Biochemist: The target is a bacterial diguanylate cyclase, or one domain of it, and the binder is a 66-residue minibinder.

Target: MVARFGGEEFIILSVDNLKENSIAFAERIRKSIENLHIIQNYKITISIGVTLYKKDKNMNELVKEADIALYKAKQNGRNQVLMNE

Starting binder: HIPMKNLAVYMIPTNLQRLVPGEESEAAAREFRRHSRLADRAVGRVAARLAAEHGAELRVRRRPDQ

Backbone model:
């Protein structure tokens, strides 16, 4: 019984674009959500797609690349962080 | 404001999973939607707190098929 259709997406914009720092921050968020127990009989998880600044990409294109990474995380079983390198 | 050349972008959707088997019904669908909104709000609060601690900006985007 796993399903999530529609709803809100959260976009976080950070000035720290070091790969390891971005992964650690994303994992901190994921773990904080994984540890929530606020709705009886339901488990809340998130998946996080991450991309770093790329010279020839505008904001919309960078967001789309993070969305691609997010889609891959969902296909891999959810509840994970993936970076689009 | 955030300078583009130092930007990291994170996309976060909420996944909600029912832990016990449930029947497929109109009442069950309404319950799932209520809990999905609660989950979105809880995720949003955690994301906002951690983004603020990290010095980052949070934006919310609705999915088109509500």
């Amino acid at each position: 019984m796993v399903a999530r259709f529609g709803g809100e997406e959260f976009i976080i914009l950070s000035v720290d674009n070091l790969k390891e720092n971005s992964i650690a921050f994303a994992e901190r968020i994921r773990k904080s959500i994984e540890n929530l127990h606020i709705i009886q009989n339901y488990k809340i998880t998130i998946s996080i797609g991450v991309t770093l600044y790329k010279k020839d990409k505008n904001m919309n294109e960078l967001v789309k690349e993070a969305d691609i990474a997010l889609y891959k995380a969902k296909q891999n079983g959810r509840n994970q962080v993936l970076m689009n390198e | 404001h955030i300078p583009m050349k130092n930007l990291a972008v994170y996309m976060i959707p909420t996944n909600l999973q029912r832990l016990v088997p449930g029947e497929e019904s109109e009442a069950a669908a309404r319950e799932f939607r209520r809990h999905s909104r609660l989950a979105d709000r809880a995720v949003g609060r955690v994301a906002a707190r951690l983004a603020a601690e990290h010095g980052a900006e949070l934006r919310v985007r609705r999915r088109p098929d509500q």

What is the site?

Structural biologist: A set of target strands and neighboring helices. The binder's first strand pairs with target strands around I12 and G49, its second runs alongside target E9 to L13, and its helix covers target F10, I29 and I33. Every structure here is computed, and every gain, loss or tie is an estimate rather than a measurement. Each variant is compared with the parent, the best design so far.

Biochemist: Is A8->R + N15->L tolerated without loss of affinity?

Structural biologist: Yes, predicted affinity is about unchanged. Both first-strand positions keep their backbone hydrogen bonds. The arginine adds contacts with target K19, S22 and L52, while the leucine trades target R78 for A3, R4 and F5. These bring no net benefit, and in a tie the parent stays.

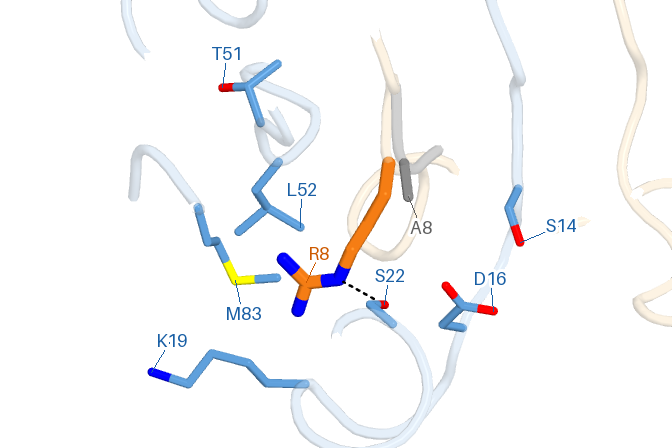
A8->R near target K19, S22 and L52, with the old side chain gray, the new one orange and target residues blue. Each close-up shows one of several predicted models, with close polar atoms joined by dashes; the text counts only contacts that most of the models share.

Biochemist: Would H54->F + E57->D hurt the binder's grip?

Structural biologist: Yes, predicted binding is far weaker, so both are discarded. In the parent, helix residue H54 hydrogen-bonds to target S14 and touches F25, while second-strand E57 pairs with the backbone of target L13. The variant cannot be placed reliably, so contacts cannot explain the loss, and neither mutation can be singled out.

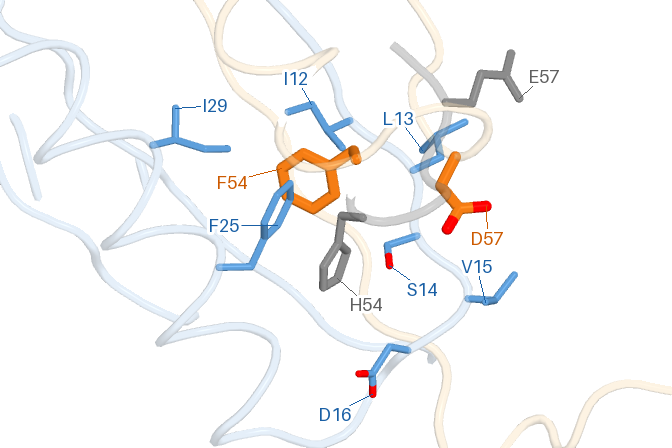
H54->F + E57->D laid onto the parent's pose, near target L13, S14 and F25.

Biochemist: True or false: M11->A + Q17->L would boost affinity.

Structural biologist: False; computed affinity stays level. On the first strand, alanine keeps target A66 but gives up I11, D67 and L70, and leucine touches target M1 and A3 instead of V2. Both retain their backbone pairing, which may matter more here.

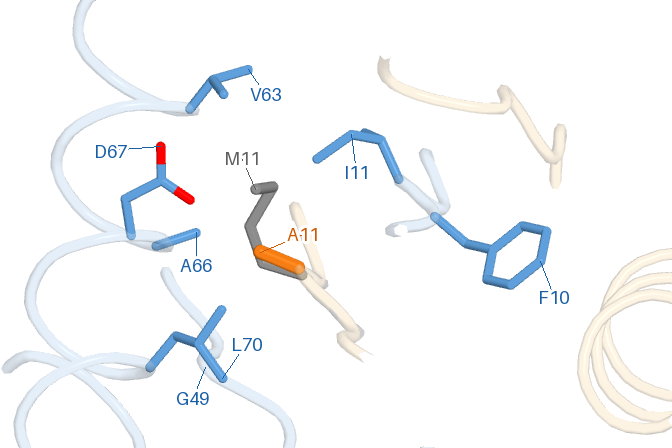
M11->A near target I11, A66, D67 and L70.

Biochemist: Is S36->T deleterious to binding?

Structural biologist: No, it is predicted to be neutral. This helix serine has no consistent partner, and threonine only grazes target G6, so the extra methyl probably has little to do.

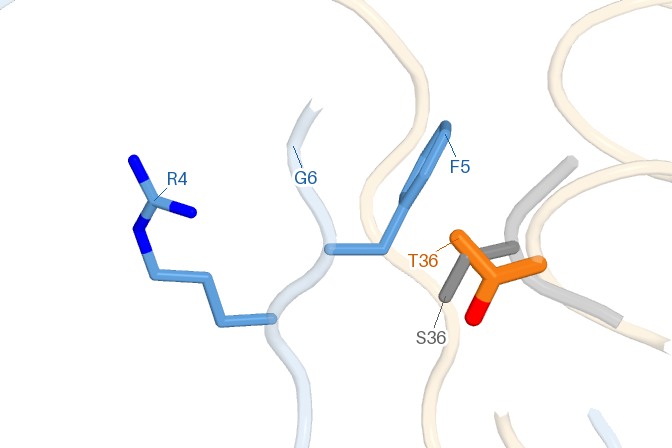
S36->T near target R4, F5 and G6.

Biochemist: Does V46->M lose or gain affinity relative to the parent?

Structural biologist: Neither, in the predictions. The helix valine rests against target I33. The longer methionine also reaches target S32, without evident benefit.

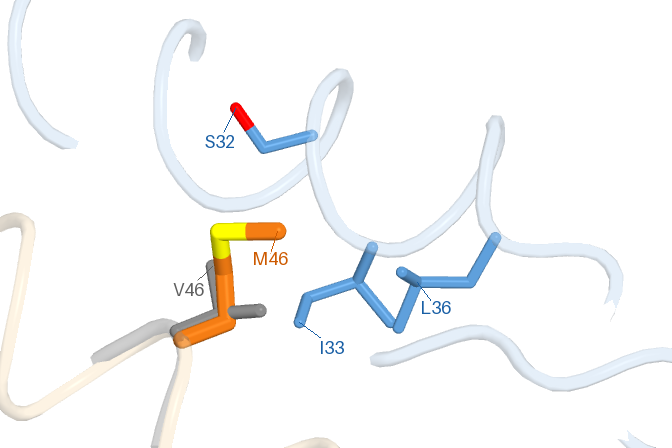
V46->M near target S32, I33 and L36.

Biochemist: I'm tempted to drop V60->L + R61->M. Would I miss a better binder?

Structural biologist: No, it is expected to bind about the same. On the second strand, leucine touches target E8 and F10 as valine does. Methionine loses arginine's salt bridge to target E9 but preserves the backbone bond and the contact with target I11.

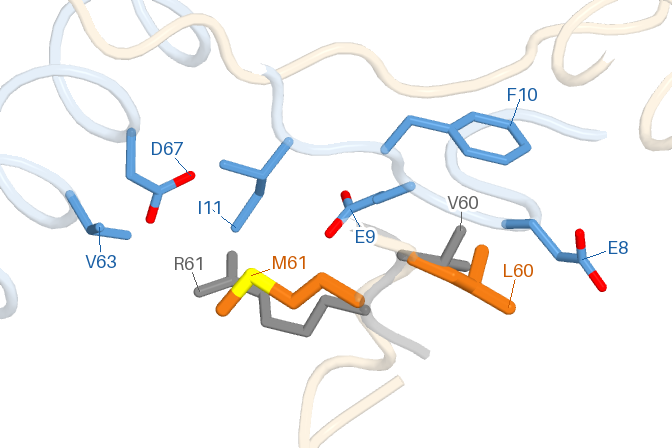
V60->L + R61->M near target E8, E9, F10 and I11.

Biochemist: Is R61->Q tolerated?

Structural biologist: Yes, with modelled affinity unchanged. Glutamine likewise keeps the backbone pairing and target I11 while losing the salt bridge to target E9, suggesting that this charge pair is dispensable.

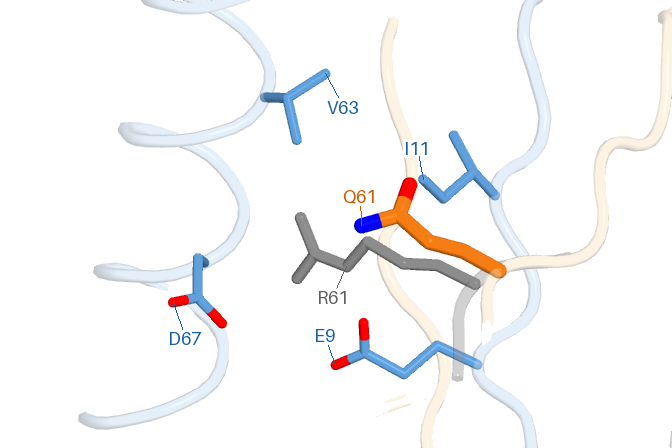
R61->Q near target E9 and I11.

Biochemist: Would L19->K + R59->M weaken the grip?

Structural biologist: No, predicted binding holds steady. In the loop, lysine keeps target N41 and Y42 but loses K43. On the second strand, methionine keeps target L13 and adds nonpolar contact with I11. Both backbone bonds survive.

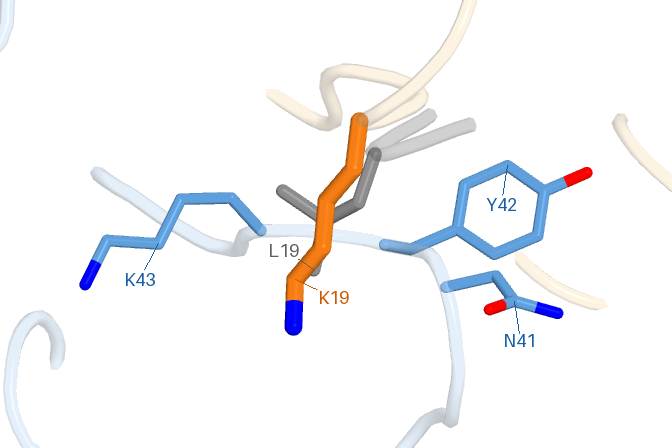
L19->K near target N41, Y42 and K43.

Biochemist: True or false: T14->E + R61->N would raise affinity.

Structural biologist: False; it is computed to stay level. First-strand position 14 only brushes the target with either side chain. Asparagine loses both the salt bridge to target E9 and the packing against I11, yet still pairs through its backbone.

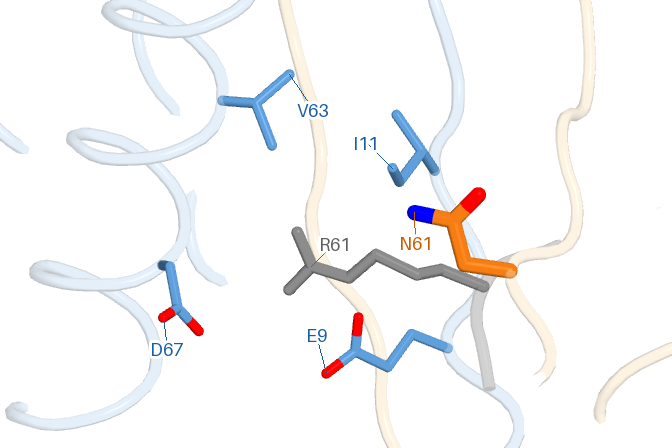
R61->N near target E9 and I11.

Biochemist: Is H54->M deleterious?

Structural biologist: No, the prediction is neutral. Methionine gives up the hydrogen bond to target S14 but lies against both S14 and F25, so that bond appears unnecessary.

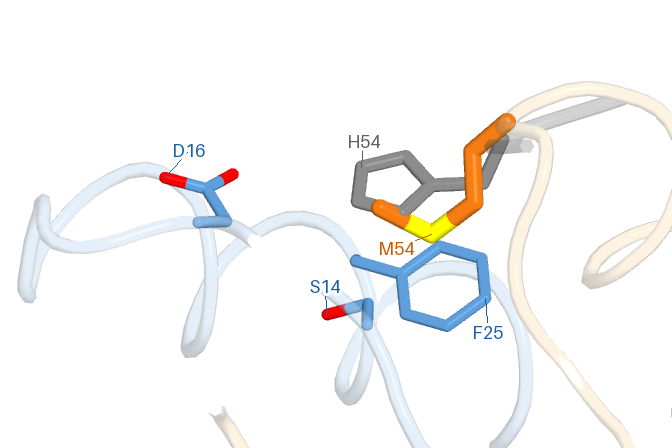
H54->M near target S14, D16 and F25.

Biochemist: Does H35->A gain or lose affinity?

Structural biologist: Neither is predicted. Shortening this helix residue loses target I39 but keeps Y42. Binder L38 now touches target I39, perhaps compensating. The parent is still the starting design.

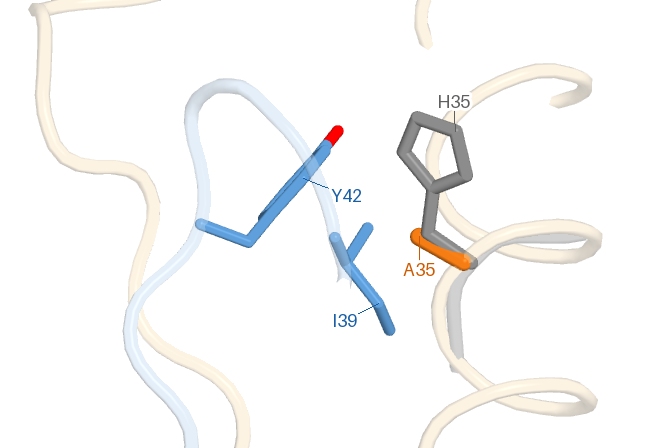
H35->A near target I39 and Y42.

Biochemist: If I drop D40->F + E57->L, do I miss a better binder?

Structural biologist: Yes, keep it; predicted binding improves, and it becomes the parent. The helix aspartate hydrogen-bonds to the backbone of target E8, but sits near that residue's negative charge. Phenylalanine instead lies against target E8 and F10. Leucine at 57 simply retains the backbone bond to target L13. Two acidic groups go at once, so this variant alone cannot assign credit.

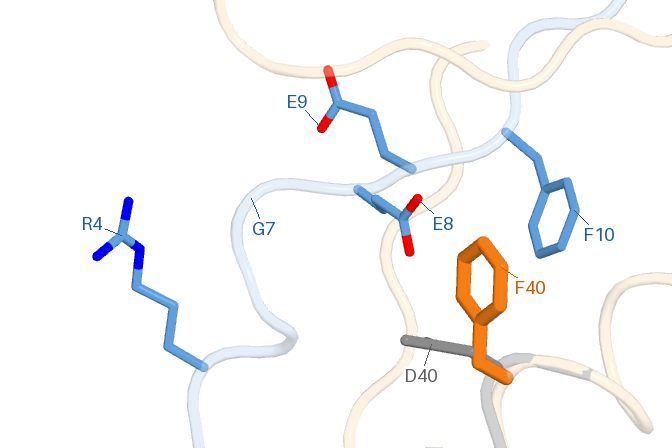
D40->F near target E8 and F10.

Biochemist: Is the reversal, F40->D, tolerated?

Structural biologist: Yes, predicted affinity is about the same. Aspartate loses target F10 and regains its bond to the backbone of target E8. Because this variant still carries L57, it points to E57->L as the likelier source of the gain, though the contacts do not show why. The parent keeps F40 and L57.

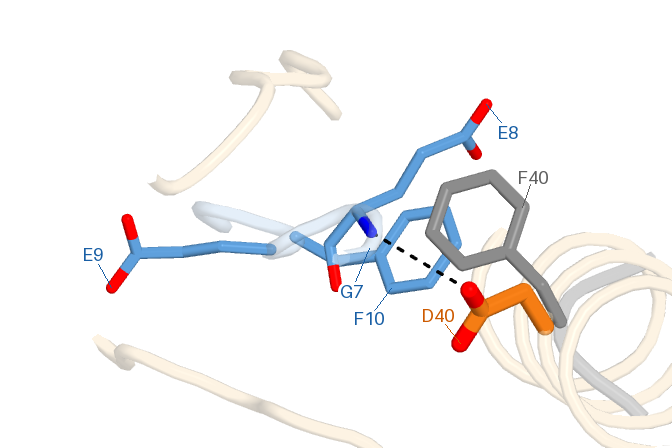
F40->D near target E8 and F10.

Biochemist: Would P13->R hurt the grip?

Structural biologist: No, it is predicted to improve it, and this becomes the parent. The first-strand proline touches target L70 and K74. Arginine keeps both, forms a salt bridge with target E9, and hydrogen-bonds to the backbones of target F5 and G6. It also pairs with the backbone of target S47, plausibly because it has the amide hydrogen that proline lacks. Together these seem to outweigh the nearby positive charge of target K74.

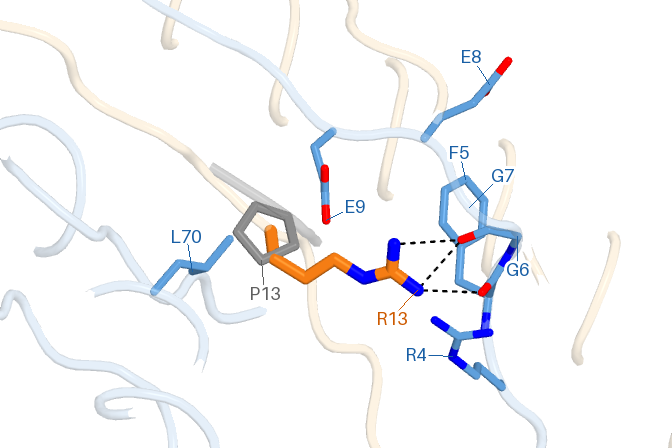
P13->R near target F5, G6, E9 and L70.

Biochemist: True or false: K5->L + L7->T would boost affinity.

Structural biologist: False; expected affinity stays level. In the opening loop, position 5 loses its hydrogen bond with target N17 and only skims V15. Threonine at 7 loses target L13 and M59 but keeps its backbone bond to target Y53. This loop's packing seems to contribute little.

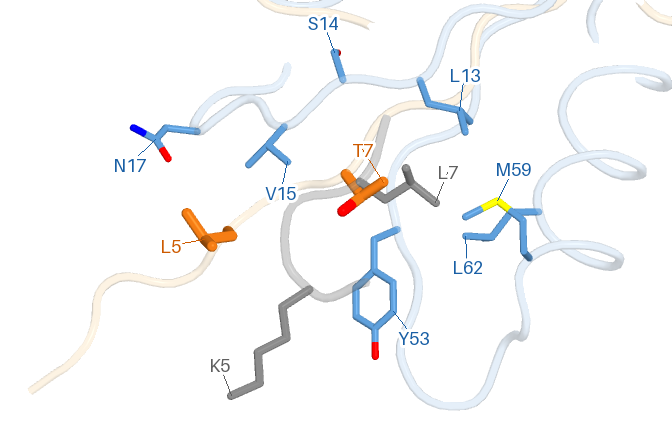
K5->L + L7->T near target L13, V15, N17, Y53 and M59.

Biochemist: Is H54->E deleterious?

Structural biologist: No, it is modelled as neutral, and the parent stays. Glutamate keeps the contact with target F25 and adds a salt bridge to target R28. The cost of drawing charges out of water may offset that attraction.

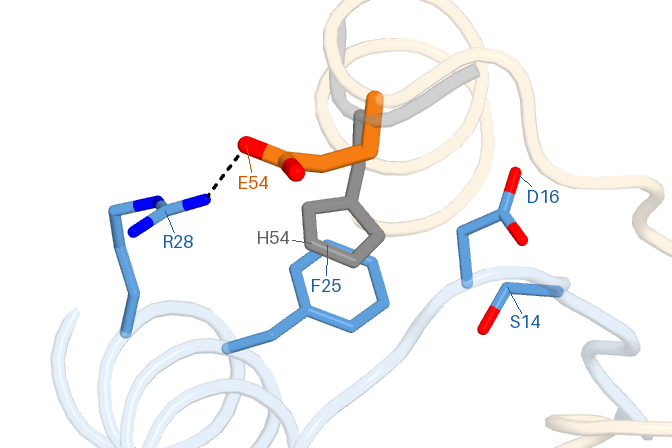
H54->E near target F25 and R28.

Biochemist: Which design is best overall?

Structural biologist: The one carrying P13->R + D40->F + E57->L. It is predicted to bind far better than the start, with a confidently modelled interface.

Final binder: HIPMKNLAVYMIRTNLQRLVPGEESEAAAREFRRHSRLAFRAVGRVAARLAAEHGALLRVRRRPDQ

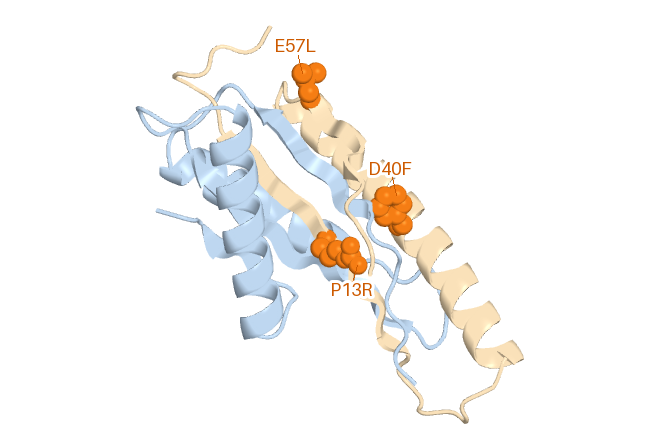
The final complex, with the target pale blue, the binder pale orange, and binder R13, F40 and L57 as orange spheres.

Biochemist: What does this target want from a binder?

Structural biologist: The predictions favor continuous backbone pairing along both binder strands, backed by nonpolar side chains. Binder V9, Y10, I12, V43, L50 and L58 supply much of that packing, though no variant tests them. They favor arginine over proline at binder position 13, within reach of target E9, and probably leucine over an acidic residue at 57. With that leucine present, position 40 accepts phenylalanine or aspartate.

Binder position 61 needs no positive charge, and 54 accepts histidine, methionine or glutamate against target F25. Extra contacts from positions 8, 46 or 54 bring no evident predicted gain. The combination to avoid is H54->F + E57->D.